The binder covered a face of the target built from several strands and two loops, one rich in alanine and the other a short glycine–aspartate turn. The target was a DUF6916 domain-containing protein from Alcanivoracaceae, and the binder an antibody Fv. Every structure and binding outcome here was computed, and none was measured.

Target sequence: MSDLLTLAQAHAACGSTFVTRVRSTAGEVCVPLLLEQVTESPARSGYVQFALLFTAPAAQPLVQATFLLTHDTLGETPVFLVPVGQRGDLIEYEAVFSYPEPTEPAGT

Starting design: VH: EVQLVESGGGLVKPGGSLKLSCAASGFTFSDHLMSWVRQSPEKRLEWVAEVDQFGNNKYYPDTLTGRFTISRDNAKNTLYLEMTSLRSEDTAMYYCASLSDDIGYWGQGTLVTVSA VL: DIVMTQSPSSLAVSVGEKVTMSCRSSQSLSFDNGKINLLAWFQQKPGQSPKMLIYWSSDRVSGVPDRFTGSGSGTDFTLTISSVQAEDLAVYYCKQGRRGYTFGGGTKLEIK

Here is the predicted structure of the unmutated complex.
Amino acid sequence: MSDLLTLAQAHAACGSTFVTRVRSTAGEVCVPLLLEQVTESPARSGYVQFALLFTAPAAQPLVQATFLLTHDTLGETPVFLVPVGQRGDLIEYEAVFSYPEPTEPAGT
Amino acid sequence: EVQLVESGGGLVKPGGSLKLSCAASGFTFSDHLMSWVRQSPEKRLEWVAEVDQFGNNKYYPDTLTGRFTISRDNAKNTLYLEMTSLRSEDTAMYYCASLSDDIGYWGQGTLVTVSA
Amino acid sequence: DIVMTQSPSSLAVSVGEKVTMSCRSSQSLSFDNGKINLLAWFQQKPGQSPKMLIYWSSDRVSGVPDRFTGSGSGTDFTLTISSVQAEDLAVYYCKQGRRGYTFGGGTKLEIK
């Protein structure tokens, strides 16, 4: 089972591309998602909160849902994507993470 | 066969309002982000609005804020553009189009003339 | 705003000749480390609406003849027609999709 993306992994991956596979009218296609920005929210006691901004080609628009994203160094991770904007041929997607601070952070 | 048919254009005085419609057929309308693009008498093309496939997210160029509203009704396969406070520089042929996909559907246009 | 500049504004050629026209953007149109360039080419024949020929700088829309070739990256892009046909009489527009949409001013192709 794929692990959720950690804040440290997100920062390391900023500026790099994730991929998801979706079904289109022409069959199955790969959609590249560029991680453009990682934004940390102010810490709430005991919680880690951050948001990721992705951009992806609008030719294959993604509905609001959880997608399995693949990354060259991080493997596969489930990400809930919400379309939040558009920049011409690119749609902006936000993914928000909120989870309890681990007492011993996973390194895997 | 794919068709996009615009209607609702016409002659209007400055400060007036118009609502344009675009009837779509021959493709799955609800799979596409849809746009309005206008072409001036000088043949300049300008994007004026886009709406996502569900009608939820709407996008406009910074220069056109507040006067134009895009919407869609997927049950009727119809795209709309509501224009208010019209000015002479809004005189153009208005096209319904899909700009961001790899097919590039365009309608035949409807003429809007804003003249005193 | 990204400014799109096309050149030349017009040209005239004979059937069978090669045509090259230029489109330049004020900012890079690169996406995914240059693997995709968010530039499209459109053809508008007299009395018709625009029609997409090329997307992502070099990918032909289905049904577009092989004589139309898009090339370039970053800020400099070219549309080439390898052997012009009479039906290619049109104005050609480029469009950036990196930040909103901006069209170039067009290149008018005339047949001698």

Antibody residues carry H: for the heavy chain or L: for the light, target residues have no prefix, and numbering is sequential along each chain. In the starting model, CDR-L3 met the turn at G88 and D89, while CDR-L1 lay over L34, P57 and L90. The heavy chain reached A59, P61, G85, Q86 and I91. Each trial was compared with the incumbent, the best design up to that point.

Trial 1 made L:G97H in CDR-L3, where the glycine shared a main-chain hydrogen bond with D89. The result was a large predicted loss. No reliable binding pose emerged, so the cause was uncertain, but a side chain may have kept the two backbones apart.

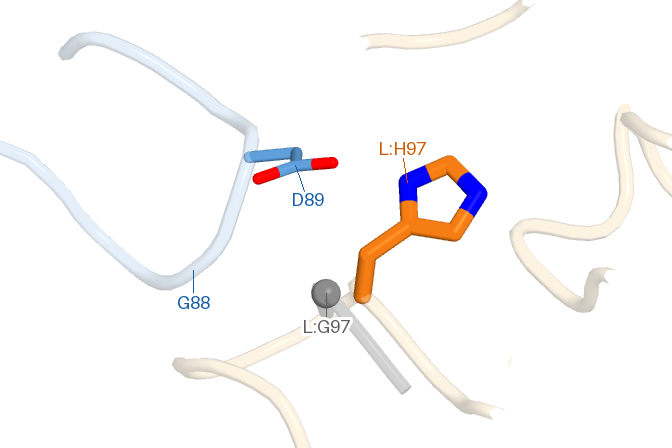
L:G97H is shown beside G88 and D89, with the old residue gray, the new orange and the target's residues blue. Only one of the repeated predictions is pictured each time, with dashes for its possible hydrogen bonds; the description keeps to bonds found in a majority of the models.

Trial 2, L:G97N, put a smaller polar residue at the same backbone contact with D89. It scored far below the incumbent. Again the Fv could not be placed with confidence. Asparagine often stands in for glycine in turns, which hinted that space mattered as well as backbone geometry.

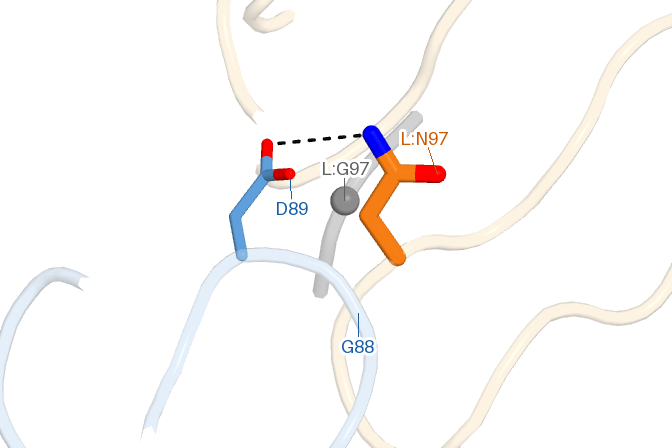
L:G97N is shown with G88 and D89.

In trial 3, L:I36F changed a CDR-L1 residue that only grazed P32 and P57. Predicted affinity was lower. The ring rested against P32, but L:R99 now lay near the target's R87. Accommodating the larger residue may have shifted the interface enough to bring these positive charges together.

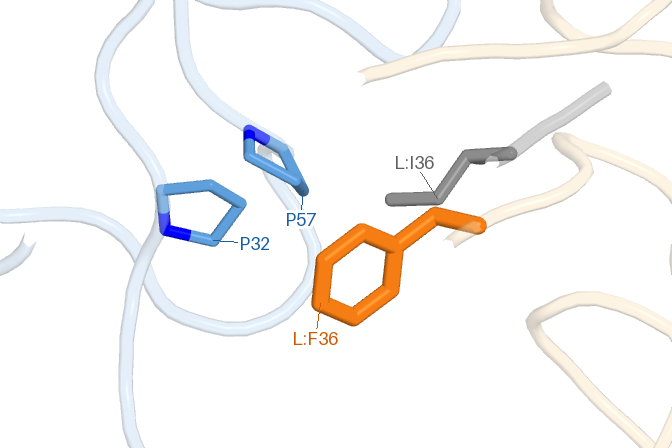
L:I36F is shown with P32 and P57.

Trial 4, L:G97M, gave a flexible, nonpolar side chain to the position bonded to D89. This was predicted to be very harmful. The model found no convincing pose, suggesting that flexibility could not make up for added bulk.

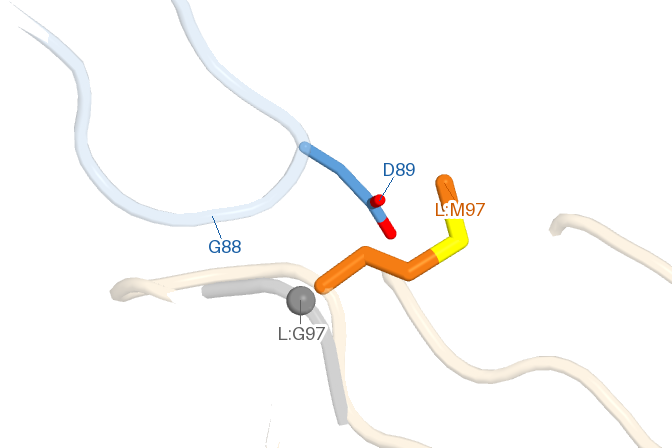
L:G97M is overlaid on the earlier pose, near G88 and D89.

Trial 5 replaced that same backbone partner of D89 with a branched residue, L:G97L. Predicted affinity was far lower. The complex was poorly defined, plausibly through the same crowding.

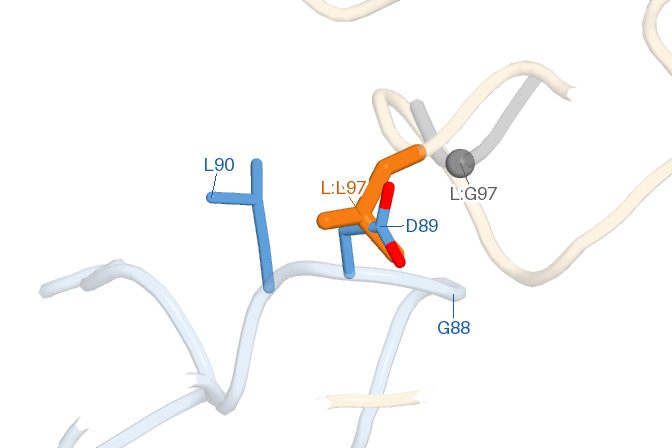
L:G97L is overlaid on the earlier pose, near G88, D89 and L90.

With L:G97Y, trial 6 brought an aromatic ring to the main-chain contact with D89. A large predicted loss followed. There was no trustworthy pose to inspect, but a lack of room remained the simplest reading.

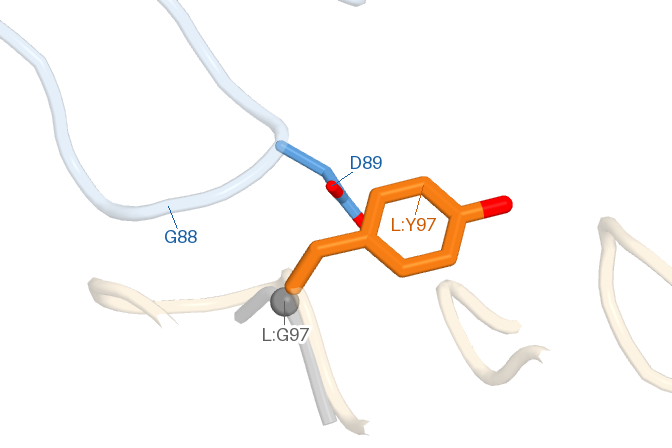
L:G97Y is overlaid on the earlier pose, near G88 and D89.

Trial 7 made H:D101P in CDR-H3, where the aspartate just brushed A59. The mutation was predicted to be harmless, but brought no gain and was not kept. Proline made no consistent contact, so little appeared to have been at stake in this pose.

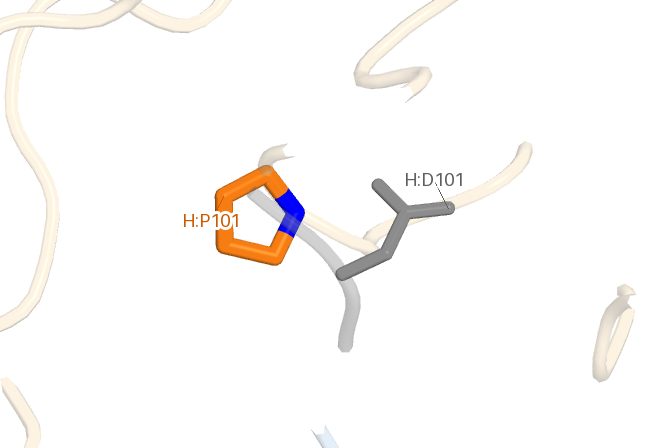
H:D101P is shown with the old binder overlaid on the new pose and no target residue close enough to draw.

Trial 8 combined H:L99P + L:G97K. The CDR-H3 leucine had lightly touched D89, to which the glycine was hydrogen bonded. The pair scored far below the incumbent and gave no dependable pose. Losing the glycine could have been enough, despite lysine's charge complementing D89, although the proline's share could not be separated.

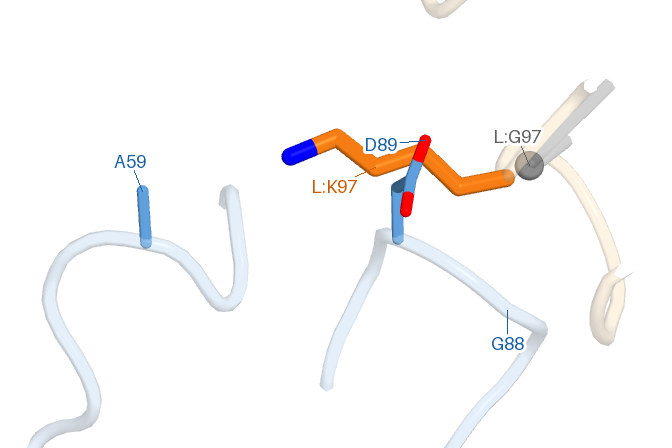
L:G97K is overlaid on the earlier pose, near A59, G88 and D89.

In trial 9, H:Q53M altered a CDR-H2 residue lying against P61. Predicted affinity was about the same, and the incumbent stayed. Methionine kept the contact, while L:Y101 lost its hydrogen bond to Q86. Either side chain could apparently supply enough nonpolar surface for the proline ring.

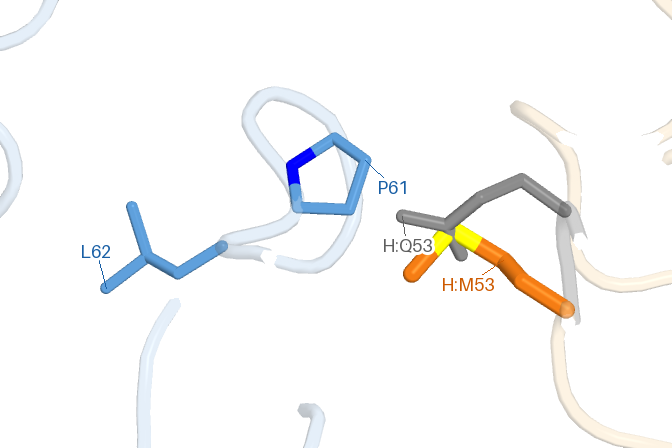
H:Q53M is shown with P61 and L62.

Trial 10, H:D31E, lengthened a CDR-H1 acid that skimmed P61. It scored level with the incumbent and was set aside. Glutamate found no lasting partner, consistent with a peripheral position.

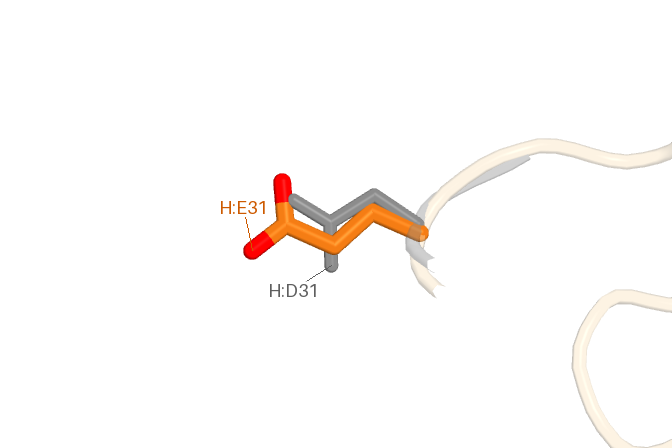
H:D31E is shown with the old binder overlaid on the new pose and no target residue within drawing range.

Trial 11 made H:E50K + H:Y59F in CDR-H2. The glutamate had hydrogen bonded to Q86, and the tyrosine had covered G85 and Q86. Together the mutations were predicted to be very harmful, leaving no credible pose. The charge reversal, which also removed a hydrogen-bond acceptor, was the more drastic change, but this trial alone could not assign blame.

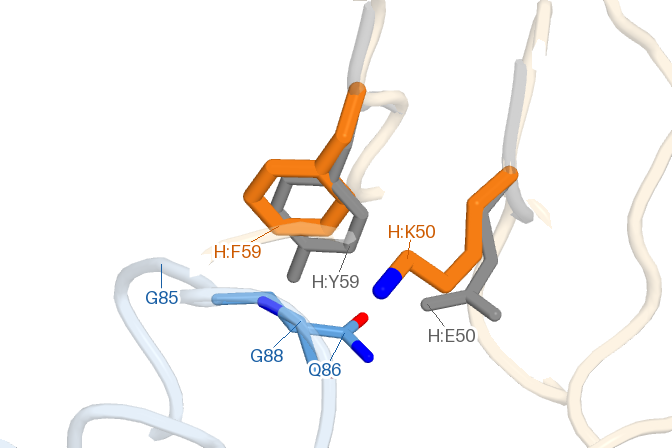
H:E50K + H:Y59F is overlaid on the earlier pose, near G85, Q86 and G88.

Trial 12 paired H:L33I + L:K95N. The CDR-H1 leucine had contacted P61 and I91, and the CDR-L3 lysine had formed a salt bridge with D89. The outcome was a predicted loss. Isoleucine sat against Q86 and I91, asparagine made no stable contact, and L:Y101 gained a hydrogen bond to D89. The missing salt bridge was a likely cost, though neither mutation was isolated.

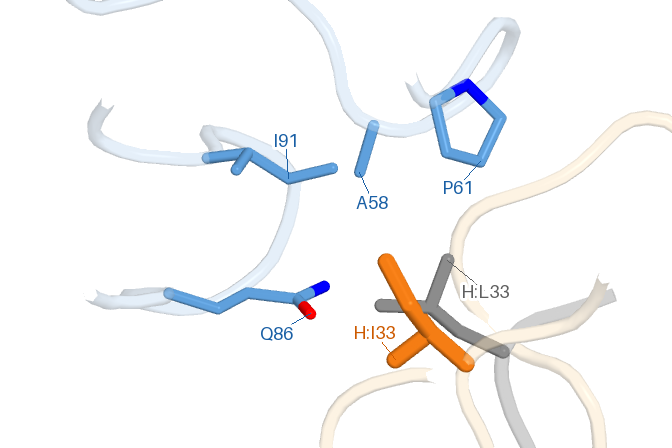
H:L33I is shown with A58, P61, Q86 and I91.

Trial 13 made H:Y59F alone, removing the hydroxyl from the ring over G85 and Q86. Predicted affinity hardly moved, and the tyrosine stayed. Phenylalanine made the same contacts, so the hydroxyl seemed dispensable, which pointed to H:E50K as the main problem in trial 11.

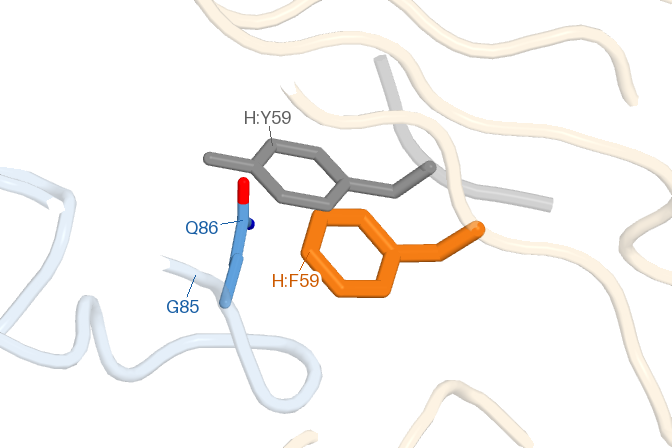
H:Y59F is shown with G85 and Q86.

Trial 14, H:L33V, shortened the leucine that touched P61 and I91. It scored above the incumbent and replaced it. Valine lay against Q86, and its neighbours changed partners: H:E50 moved its hydrogen bond from Q86 to the G88 backbone, H:S100 bonded to Q86, and H:Y59 left G85 and Q86 for R87. The smaller residue probably let the heavy chain settle differently along this strand.

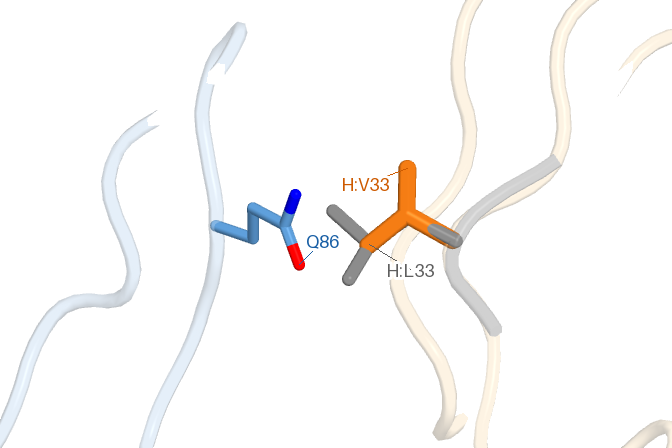
H:L33V is shown with Q86, the old binder overlaid on the new pose.

On that background, trial 15 made L:F31Y in CDR-L1, where the ring nestled among P32, L34, A56, P57 and L90. Predicted affinity was lower. Tyrosine kept most of the packing and hydrogen bonded to the backbones of L34 and T55, but lost A56. Elsewhere, L:R98 left L90 and L:Y101 lost a hydrogen bond to D89. Fitting a hydroxyl into this nonpolar patch may have cost more than the new bonds repaid.

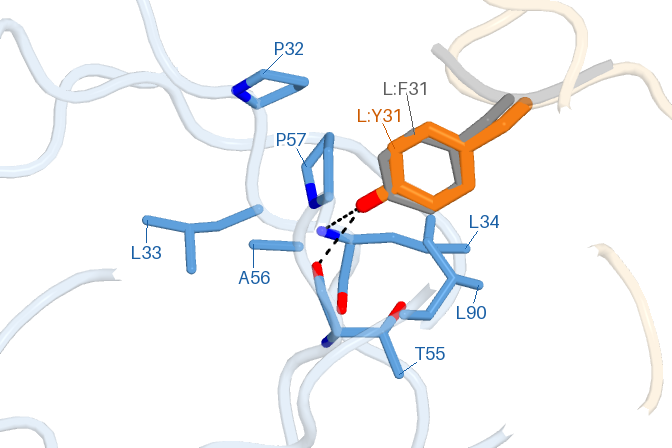
L:F31Y is shown with target residues including P32, L34, T55, P57 and L90.

Trial 16 combined H:D101S + L:Y101T. In the incumbent, the aspartate now pressed against A59 and the likewise negative D89, while the CDR-L3 tyrosine rested on G88 and hydrogen bonded to its backbone and to D89. The pair gave a predicted gain and was carried forward. Serine kept the A59 contact and bonded to D89 through its own backbone, whereas threonine only grazed G88. H:Q53 picked up G85, and contacts of L:I36 with P32 and L:R98 with L90 disappeared. Relief of charge repulsion was a plausible explanation, but neither mutation could be credited alone.

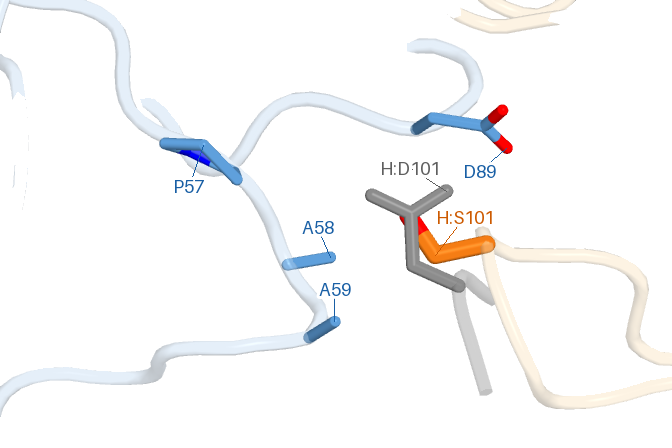
H:D101S is shown with P57, A58, A59 and D89.

Trial 17, L:G97S, added a small side chain to the glycine still bonded to the D89 backbone. It scored far below the incumbent. Serine touched and hydrogen bonded to D89, but the bond between the backbones was gone. H:Q53 traded G85 and the Q86 backbone for the Q86 side chain, H:S101 bonded to the A59 backbone, and L:W56 lost Q60. Even a small side chain seemed to disrupt the main-chain pairing, and the new bonds did not appear to compensate.

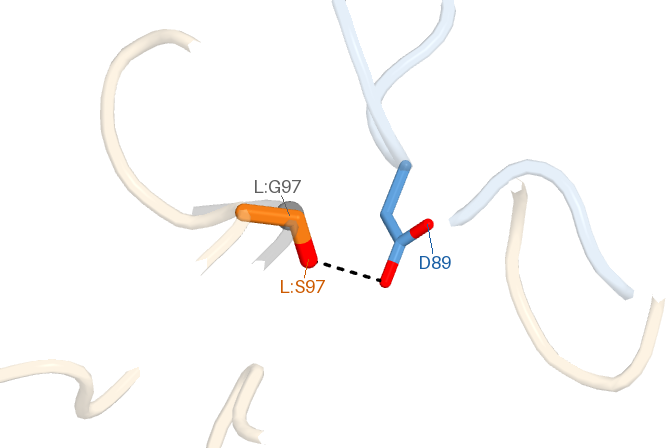
L:G97S is shown with D89.

Trial 18 made H:G55R at a CDR-H2 position with no persistent target contact. The mutation was predicted to be helpful and was kept. Arginine lay against V84, H:D52 bonded to the Q86 backbone, and H:F54 packed against Q86. H:Q53 left G85 and the Q86 backbone to bond with that glutamine's side chain. No salt bridge appeared for the arginine, so the benefit more likely came from a closer fit of the whole loop.

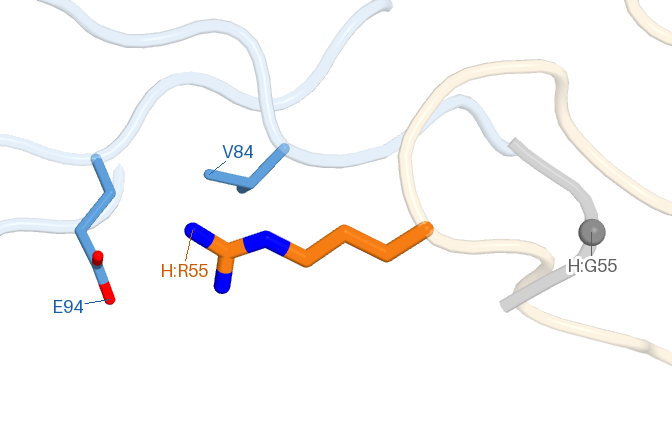
H:G55R is shown with V84 and E94, the old binder overlaid on the new pose.

The best design overall carried H:L33V + H:G55R + H:D101S + L:Y101T. Its predicted affinity was far higher than that of the starting design, and its interface was modelled with confidence.

Final design: VH: EVQLVESGGGLVKPGGSLKLSCAASGFTFSDHVMSWVRQSPEKRLEWVAEVDQFRNNKYYPDTLTGRFTISRDNAKNTLYLEMTSLRSEDTAMYYCASLSSDIGYWGQGTLVTVSA VL: DIVMTQSPSSLAVSVGEKVTMSCRSSQSLSFDNGKINLLAWFQQKPGQSPKMLIYWSSDRVSGVPDRFTGSGSGTDFTLTISSVQAEDLAVYYCKQGRRGTTFGGGTKLEIK

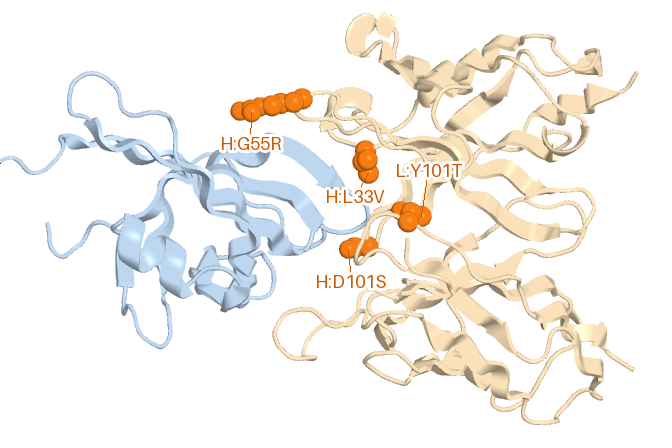
The final complex is shown with the target pale blue, the binder pale orange and the mutated side chains as orange spheres.

Above all, the predictions favored a close fit around D89: glycine at L:97 for the main-chain bond and, on the weaker evidence of paired mutations, lysine at L:95 for the salt bridge and a small neutral residue at H:101 alongside threonine at L:101. Along the strand from V84 to R87 and into the turn, they favored a compact valine at H:33, glutamate at H:50, arginine at H:55 and an aromatic ring at H:59, with H:D52, H:Q53, H:F54 and H:S100 gathered around Q86. The nonpolar patch around L34, P57 and L90 suited phenylalanine at L:31. The changes to avoid were any side chain at L:97, a ring hydroxyl at L:31, a bulky ring at L:36 and, probably, a positive charge at H:50 or an acid beside D89.